# Changes to a nanobody against the flagellar protein FliT

The target is the flagellar protein FliT from Spirochaetia.

Target sequence: MDRQIVMIDSAARSMQEMLLLPRDEALDIITRALLDELGDRNTRLENVLRSSKAEQTAFLRGVVGKVEASLRQKDEYDEDAVSRGIQKIMKIWHESWSLGTH

Starting nanobody, numbered sequentially along the chain: QVQLQESGGGLVQAGGSLRLSCTASGRTLSRYVIGWFRQAPGKDREFVAAITRRGRKTDNAGSVKGRFTISRDNAKNTVYLQMNSLKPEDTAVYYCAAIRNFRVLSPENARYWGQGTQVTVSS

Here is the predicted structure of the unmutated complex.
Amino acid sequence: MDRQIVMIDSAARSMQEMLLLPRDEALDIITRALLDELGDRNTRLENVLRSSKAEQTAFLRGVVGKVEASLRQKDEYDEDAVSRGIQKIMKIWHESWSLGTH
Amino acid sequence: QVQLQESGGGLVQAGGSLRLSCTASGRTLSRYVIGWFRQAPGKDREFVAAITRRGRKTDNAGSVKGRFTISRDNAKNTVYLQMNSLKPEDTAVYYCAAIRNFRVLSPENARYWGQGTQVTVSS
Repeated sequence: MDRQIVMIDSAARSMQEMLLLPRDEALDIITRALLDELGDRNTRLENVLRSSKAEQTAFLRGVVGKVEASLRQKDEYDEDAVSRGIQKIMKIWHESWSLGTH
Repeated sequence: QVQLQESGGGLVQAGGSLRLSCTASGRTLSRYVIGWFRQAPGKDREFVAAITRRGRKTDNAGSVKGRFTISRDNAKNTVYLQMNSLKPEDTAVYYCAAIRNFRVLSPENARYWGQGTQVTVSS
């Protein structure tokens, strides 16, 4: 399984567990955050994947930041659950990324 | 840690009204989606009403729709449950709870609970 697909799936599962979100809604939030971060950086995913580990880490932090902002803007979720969901995504992504560290 | 505290319960005659309040210590209520739940003796805890963090949306159980109104005043750090046209079947311990997701209204969704306040409606 592609590493990027596994990371997106794990983030969606974290949102489902911590926020009780439907899977489709969780995936939409993550996908929009990813596209918006690519747009802010005026780049494509393949360029990020070829970049340095430090640049890729900064990109992933930006994506998670956008996921968090999207969730906190919504009036329907408690802020502690959002914080826990985001912390879990960050931990999972950091651990997955560390296995591929250069 | 947040602690939730209910107030305003008591004894009231059928057809009467009560207003319950829920406040928080440790954190402000504006961080939370708030639900009211109730538990009659020998029954499961059941959903009554919920309100989103800023109060943009509310939801009520069918059994209380049109009689109970949930509202909030975040400047006063308080959530209210206005209960009108009370019936003996409304007799229960009422709980304020912080729930994770407005669209999931079961008690299992709650992260933090108040201690409860007794409401008794006499015939």

All structures and binding outcomes described here are computed predictions, not measurements.

## The target's Asp75 to Asp80 stretch

Mutant 1. The binder's Arg111, in CDR3, forms a salt bridge with target Asp78 and lies near the like charge of target Arg84. What does R111K do?

Result: The modelled interface deteriorates, so the starting nanobody remains the working design. Lys111 has the same charged neighbours, while binder Tyr112 loses its hydrogen bond to target Asp80. That loss may contribute, but the contacts at 111 offer no explanation.

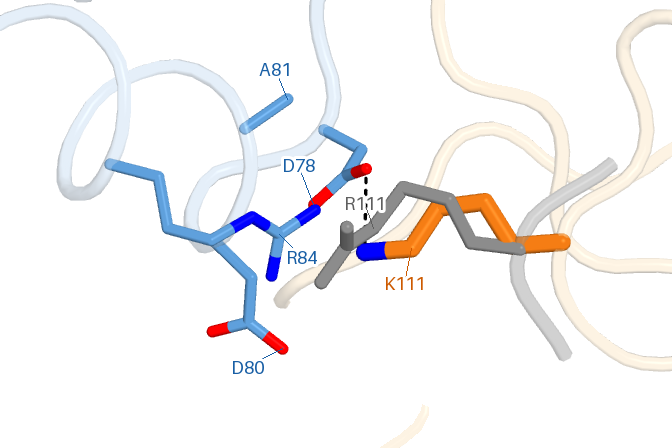
R111K is shown with the old side chain in gray, the new one in orange, and target Asp78, Asp80, Ala81 and Arg84 in blue. Dashes in these pictures mark polar contacts in a single prediction; the text counts only contacts that most of the models share.

Mutant 2. In CDR2, Thr52 hydrogen-bonds to target Asp75 and rests against both it and Glu76. How does T52S/R111K fare?

Result: The pair is predicted to be harmful and is dropped. Ser52 keeps its contacts with Asp75 but loses Glu76, plausibly for want of threonine's methyl group. Because R111K is unfavorable alone, the serine's own effect is unclear.

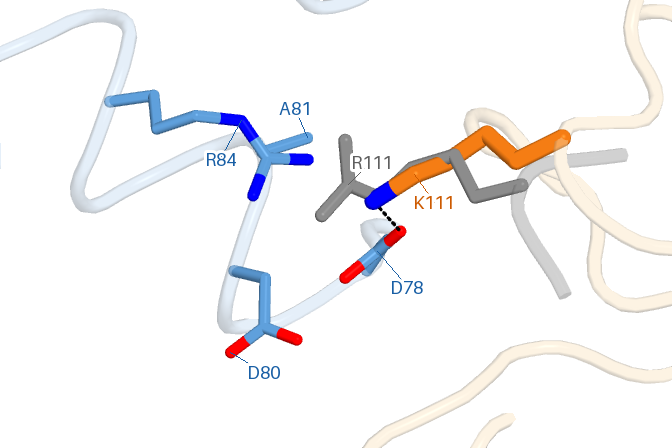
The R111K change of this pair appears beside target Asp78, Asp80 and Arg84.

Mutant 3. Val33, in CDR1, lies against target Glu76 and Tyr77. What follows from V33P?

Result: The modelled interface improves, and V33P enters the working design. Pro33 keeps both contacts and adds target Asp78, while binder Arg103 settles against Glu76. The compact ring probably fits this surface well and may stiffen CDR1. Binder Tyr112 again loses its hydrogen bond, so that bond is not essential.

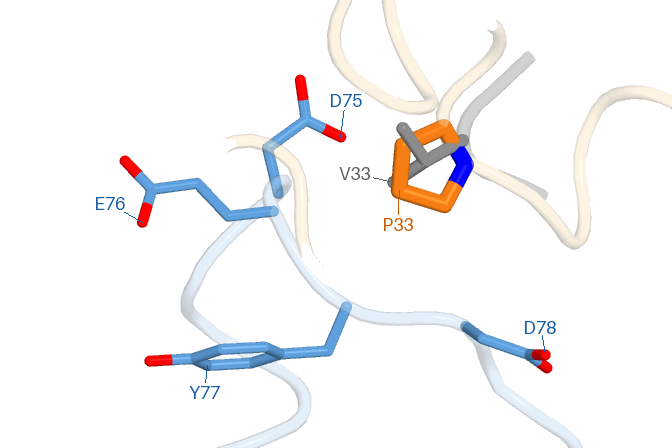
V33P is drawn with target Asp75, Glu76, Tyr77 and Asp78.

Mutant 4. Arg54, in CDR2, meets target Asp75 through a backbone hydrogen bond, packing and a salt bridge. What is the effect of R54S?

Result: The change is predicted to be harmless, but brings no clear gain and is not adopted. Ser54 retains the backbone bond and adds one from its hydroxyl to Asp75, which may make up for the salt bridge.

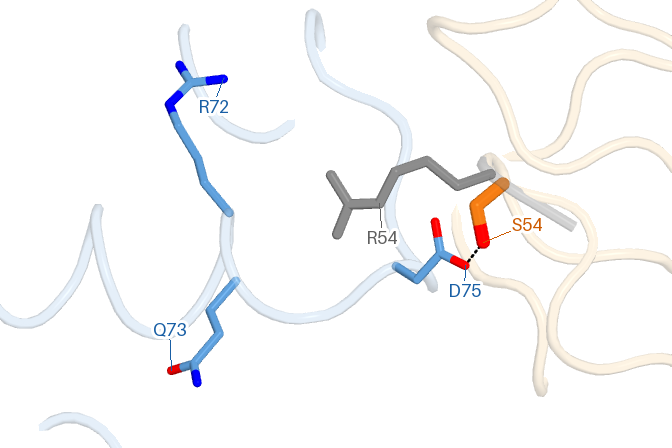
R54S is shown near target Arg72, Gln73 and Asp75.

## CDR3 and its neighbouring loops

Mutant 5. In CDR3, Phe102 lies against target Glu76, their backbones joined by a hydrogen bond, and Val104 touches target Leu20. What happens with F102L/V104I?

Result: The modelled interface deteriorates sharply, and the pair is discarded. No reliable binding arrangement emerges, so new contacts cannot be read. Losing the aromatic ring or crowding Leu20 could be responsible, although both changes preserve hydrophobic character.

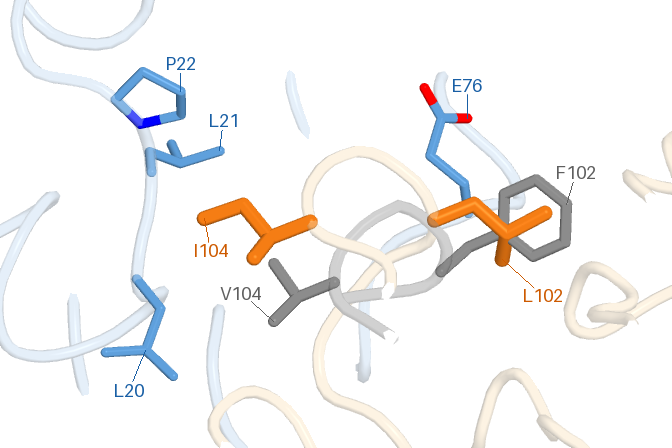
F102L/V104I appears with target Leu20, Leu21, Pro22 and Glu76.

Mutant 6. Arg53, in CDR2, bonds to the target backbone at Arg72, Lys74, Asp75 and Tyr77 and forms a salt bridge with Glu79. Binder Arg54 and Arg111 pair with target Asp75 and Asp78, respectively. What does R53L/R54S/R111K do?

Result: The combination is predicted to be helpful, and all three changes join the working design. Leu53 gives up arginine's side-chain bonds but keeps the backbone pairing with Asp75 and nestles against target Asp75, Glu76 and Glu79. Ser54 hydrogen-bonds to Asp75, and Lys111 still pairs with Asp78. Leucine may suit the carbon-rich parts of these acidic residues, though its contribution is not isolated.

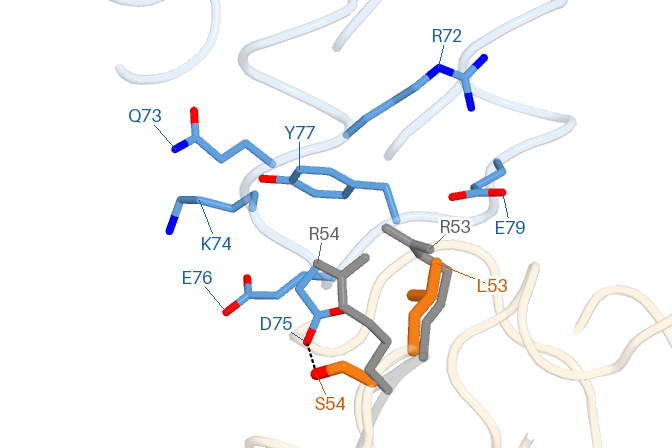
R53L/R54S is drawn beside target residues including Asp75, Glu76, Tyr77 and Glu79.

Mutant 7. Arg31, in CDR1, forms salt bridges with target Glu79 and Asp80 and a backbone hydrogen bond with Glu79. Arg56, in CDR2, only grazes target Asp75. How does R31P/R56Y turn out?

Result: It is predicted to be very harmful and is set aside, as the nanobody cannot be placed with confidence. Proline removes a well-paired charge and restricts the backbone, making it the likelier cause, but both changes arrive together.

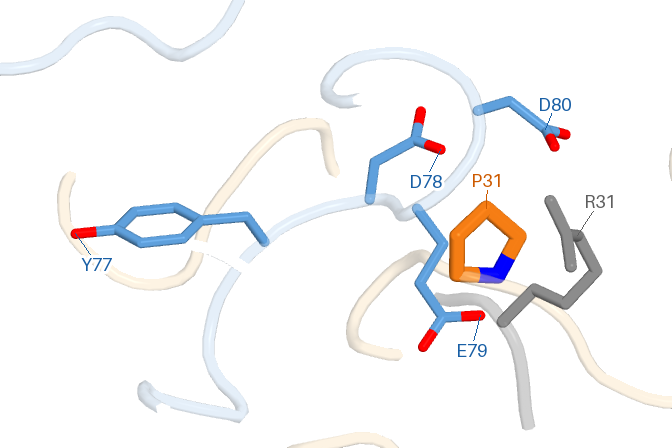
R31P is overlaid on the earlier design's pose, with target Tyr77, Asp78, Glu79 and Asp80.

Mutant 8. Binder Lys57 and Lys111 form salt bridges with target Glu76 and Asp78, respectively. Arg100, in CDR3, touches target Leu20 and pairs backbones with Asp78. What comes of K57F/R100N/K111Y?

Result: The modelled interface deteriorates, and the working design stands. Neither new aromatic residue finds a lasting contact. Asn100 keeps the backbone pairing and bonds to the backbone of target Met18, but leaves Leu20. Removing three positive charges opposite an acidic surface probably costs more than this returns.

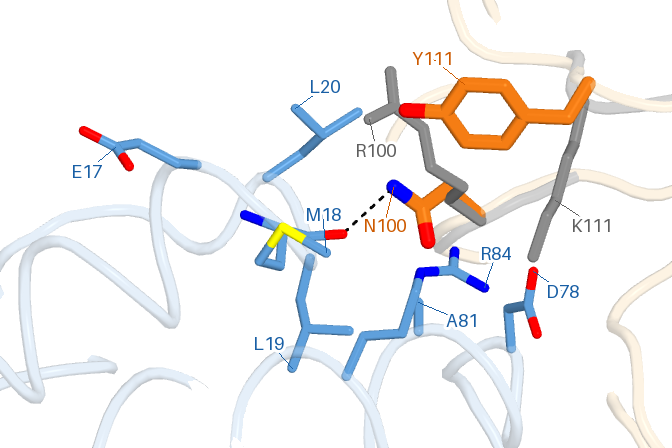
R100N/K111Y is shown with target residues including Met18, Leu20, Asp78 and Arg84.

Mutant 9. Binder Arg56 has only a glancing contact with target Asp75, and Leu105, in CDR3, has no consistent target partner. What does R56I/L105P do?

Result: The modelled interface improves, and both changes are carried forward. Neither new residue gains a contact itself. However, binder Arg100 now bonds to the backbone of target Glu17, and binder Arg103 gains a salt bridge with target Glu25 and a hydrogen bond to Tyr77. Proline may shape CDR3 favorably, although Ile56 could also contribute.

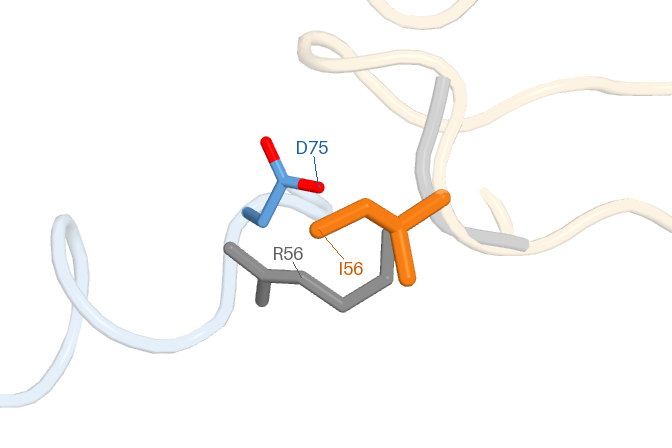
R56I is drawn next to target Asp75.

## Around the target's Asp75 to Asp78 loop

Mutant 10. Binder Leu53 now lies against target Asp75, Glu76, Tyr77 and Glu79. In CDR3, Lys111 pairs with target Asp78 and Asp80, while Pro105 makes no lasting contact. How does L53R/P105L/K111R fare?

Result: Restoring these starting residues is predicted to be very harmful, and none is kept. Arg53 recovers its hydrogen bonds and salt bridge but does not pack against Glu76 or Tyr77. Arg111 lacks the Asp80 bridge and sits near target Arg84, and Leu105 has no steady partner. Packing, charge placement and loop shape may all matter; extra polar bonds do not guarantee a better design.

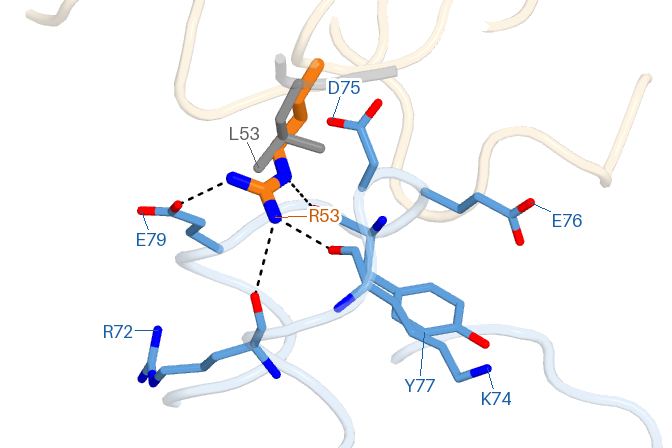
L53R appears among target Arg72, Lys74, Asp75, Glu76, Tyr77 and Glu79.

Mutant 11. Binder Thr52 hydrogen-bonds to target Asp75, while its neighbour Leu53 covers the same target loop. What is the effect of T52R/L53H?

Result: The modelled interface deteriorates greatly, and the pair is dropped. Arg52 leaves Asp75 for target Glu76 and the backbone of Lys74. His53 bonds to target Asp75 and Tyr77 but loses the backbone-to-backbone link and the Glu79 contact. Binder Pro33 also loses target Asp78, suggesting that the new side chains shift how the loop sits.

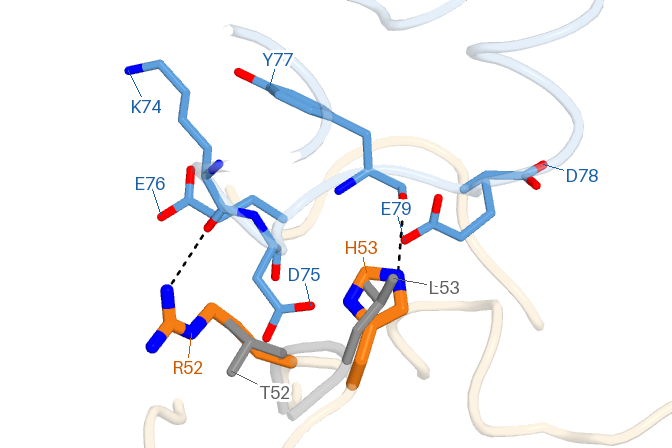
T52R/L53H is shown along target Lys74 through Glu79.

Mutant 12. In CDR1, Tyr32 touches target Asp78 and Asp80 and hydrogen-bonds to the latter, while Pro33 rests on target Tyr77 and Asp78. What happens with Y32F/P33R?

Result: The changes are predicted to be very harmful and are not kept. The model yields no trustworthy complex. Phenylalanine lacks the hydroxyl that bonds to Asp80, and arginine may be too long for proline's niche, but the two effects cannot be separated.

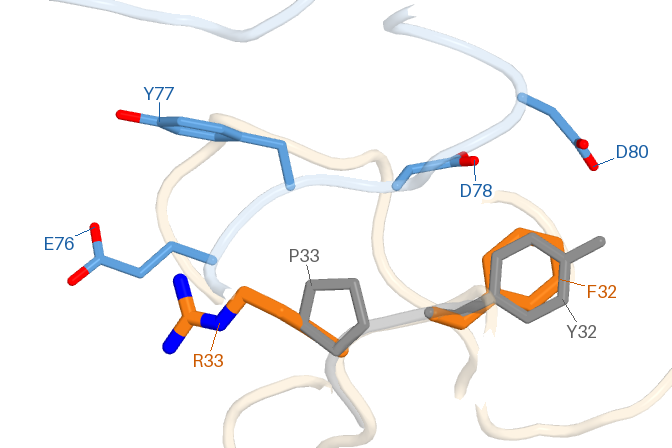
Y32F/P33R is laid onto the earlier design's pose beside target Glu76, Tyr77, Asp78 and Asp80.

Mutant 13. Binder Leu53 and Phe102 both touch target Glu76. Arg103, in CDR3, forms salt bridges with target Glu25 and Glu76 and a hydrogen bond with Tyr77. What does L53M/F102W/R103K do?

Result: The modelled interface deteriorates markedly, leaving the working design unchanged. Met53 loses Glu76, Trp102 keeps phenylalanine's contacts, and Lys103 merely brushes Glu76. The lost network at 103 is a plausible cause, since lysine cannot span several partners as readily as arginine's broad guanidinium group, though the other changes may add to the cost.

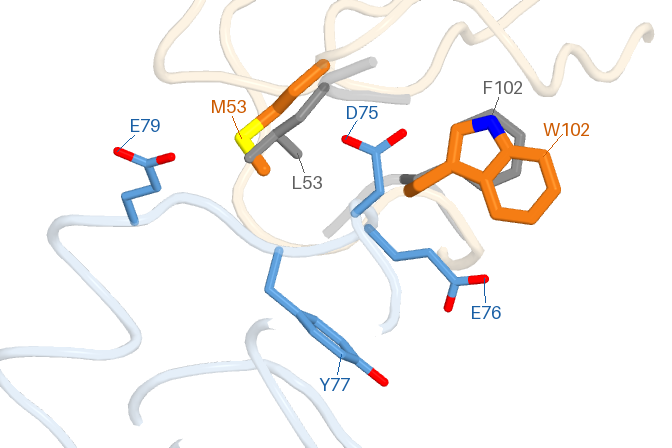
L53M/F102W is drawn with target Asp75, Glu76, Tyr77 and Glu79.

Mutant 14. Binder Thr52 bonds to target Asp75, and binder Lys111 bridges target Asp78 and Asp80. What follows from T52H/K111R?

Result: This pair is predicted to be very harmful and is discarded. His52 bonds to the backbone of target Lys74 instead, binder Ser54 loses its bonds to Asp75, and Arg111 keeps only Asp78. As in mutant 11, a bulky residue at 52 may displace CDR2, although the change at 111 may matter too.

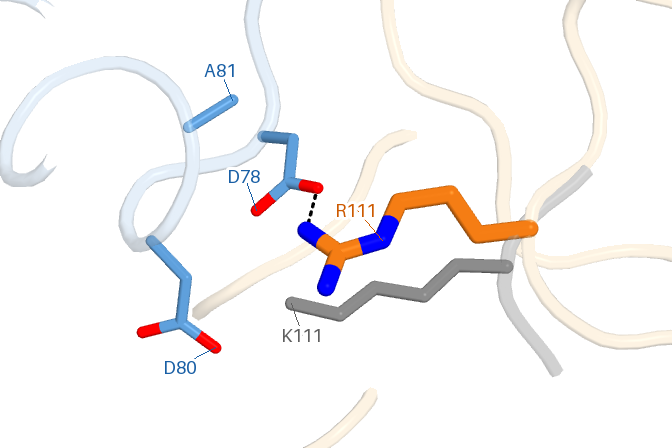
K111R appears beside target Asp78, Asp80 and Ala81.

## CDR2 and CDR3 at the acidic loop and Leu20

Mutant 15. Binder Ser54 bonds to target Asp75. In CDR3, Asn101 bonds to the backbone of target Leu19 and touches Tyr77, while Lys111 pairs with target Asp78 and Asp80. How does S54E/N101D/K111D fare?

Result: The modelled interface deteriorates severely, with no dependable placement of the binder, and nothing is kept. Each change brings negative charge toward an acidic site, so repulsion is a likely reason.

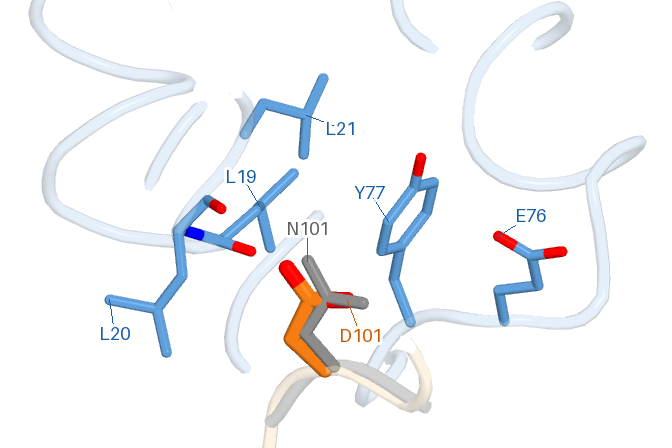
N101D is overlaid on the earlier design's pose near target Leu19, Leu20, Glu76 and Tyr77.

Mutant 16. Binder Phe102 rests against target Glu76 and pairs with its backbone. What does F102N do alone?

Result: It is predicted to be very harmful, and Phe102 stays. No convincing complex forms in the model. Asparagine could make the same backbone bond, so the large nonpolar ring probably matters, either for covering Glu76 or for supporting CDR3. This also fits mutant 5.

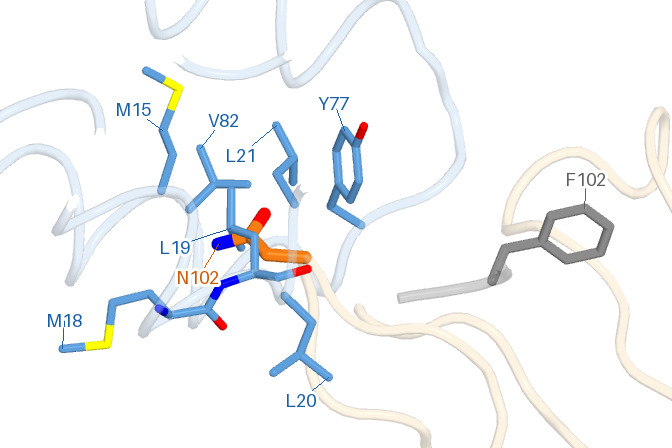
F102N is placed on the earlier design's pose, with target residues including Met18, Leu19, Leu20 and Tyr77.

Mutant 17. Ile56, in CDR2, scarcely reaches target Asp75. What is the effect of I56Y?

Result: The modelled interface is essentially unchanged, and the working design keeps isoleucine. Tyr56 does lie against Asp75, but this peripheral contact seems to add little. That tolerance supports the suspicion about R31P in mutant 7.

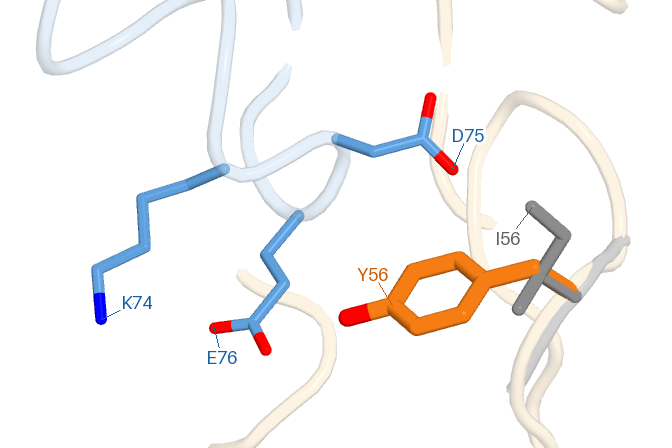
I56Y is shown with target Lys74, Asp75 and Glu76.

Mutant 18. Binder Ser54 bonds to target Asp75 through both backbone and side chain. In CDR3, Arg103 links target Glu25, Glu76 and Tyr77, and Asn109 touches target Leu20. What comes of S54P/R103D/N109E?

Result: The set is predicted to be very harmful and is dropped, with the binder's position left uncertain. Proline has no backbone NH to offer Asp75, Asp103 would face two glutamates, and Glu109 would put a charge beside a leucine. Any of these could contribute.

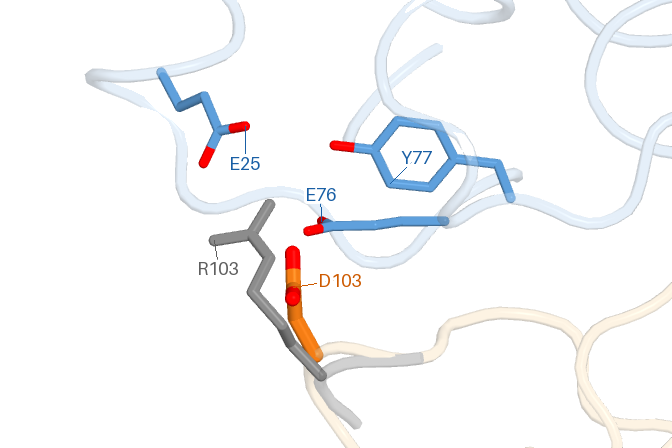
R103D is laid onto the earlier design's pose with target Glu25, Glu76 and Tyr77.

## The whole interface

The best design is mutant 9, which carries V33P/R53L/R54S/R56I/L105P/R111K. Its modelled interface improves greatly on the start and is predicted with confidence.

Final sequence: QVQLQESGGGLVQAGGSLRLSCTASGRTLSRYPIGWFRQAPGKDREFVAAITLSGIKTDNAGSVKGRFTISRDNAKNTVYLQMNSLKPEDTAVYYCAAIRNFRVPSPENAKYWGQGTQVTVSS

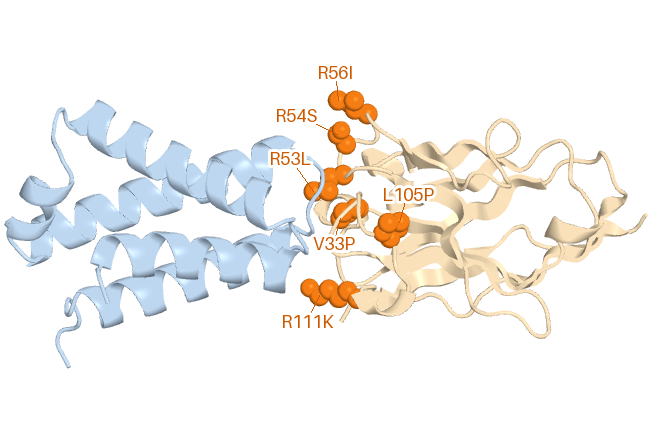
The final complex is shown with the target in pale blue, the binder in pale orange, and the side chains that differ from the start as orange spheres.

The predictions favor a binder that holds the target's acidic Asp75 to Asp80 stretch with all three CDRs, pairing backbone to backbone through binder positions 31, 53, 100 and 102. Around these bonds they favor positive side chains at binder positions 27, 31, 100, 103 and 111, with arginine at 103 reaching several partners. Lysine at 111 depends on context: it is predicted to be harmful alone in the starting nanobody, yet belongs to the best design.

Shape appears to count alongside charge. On the binder, the predictions favor compact Pro33, small hydrogen-bonding Thr52, nonpolar Leu53 and aromatic Phe102, while serine suffices at 54. Binder Tyr32 bonds to target Asp80, and binder Asn101, Val104 and Asn109 meet the target's Leu19 and Leu20 patch. Binder Pro105 may help indirectly, and position 56 accepts either isoleucine or tyrosine.

The predictions argue against acidic residues facing this site, bulky side chains at binder positions 33 and 52, proline at the backbone-bonded positions 31 and 54, and loss of the ring at 102. Only the last of these rests on a single change; the others are inferred from mutants with several.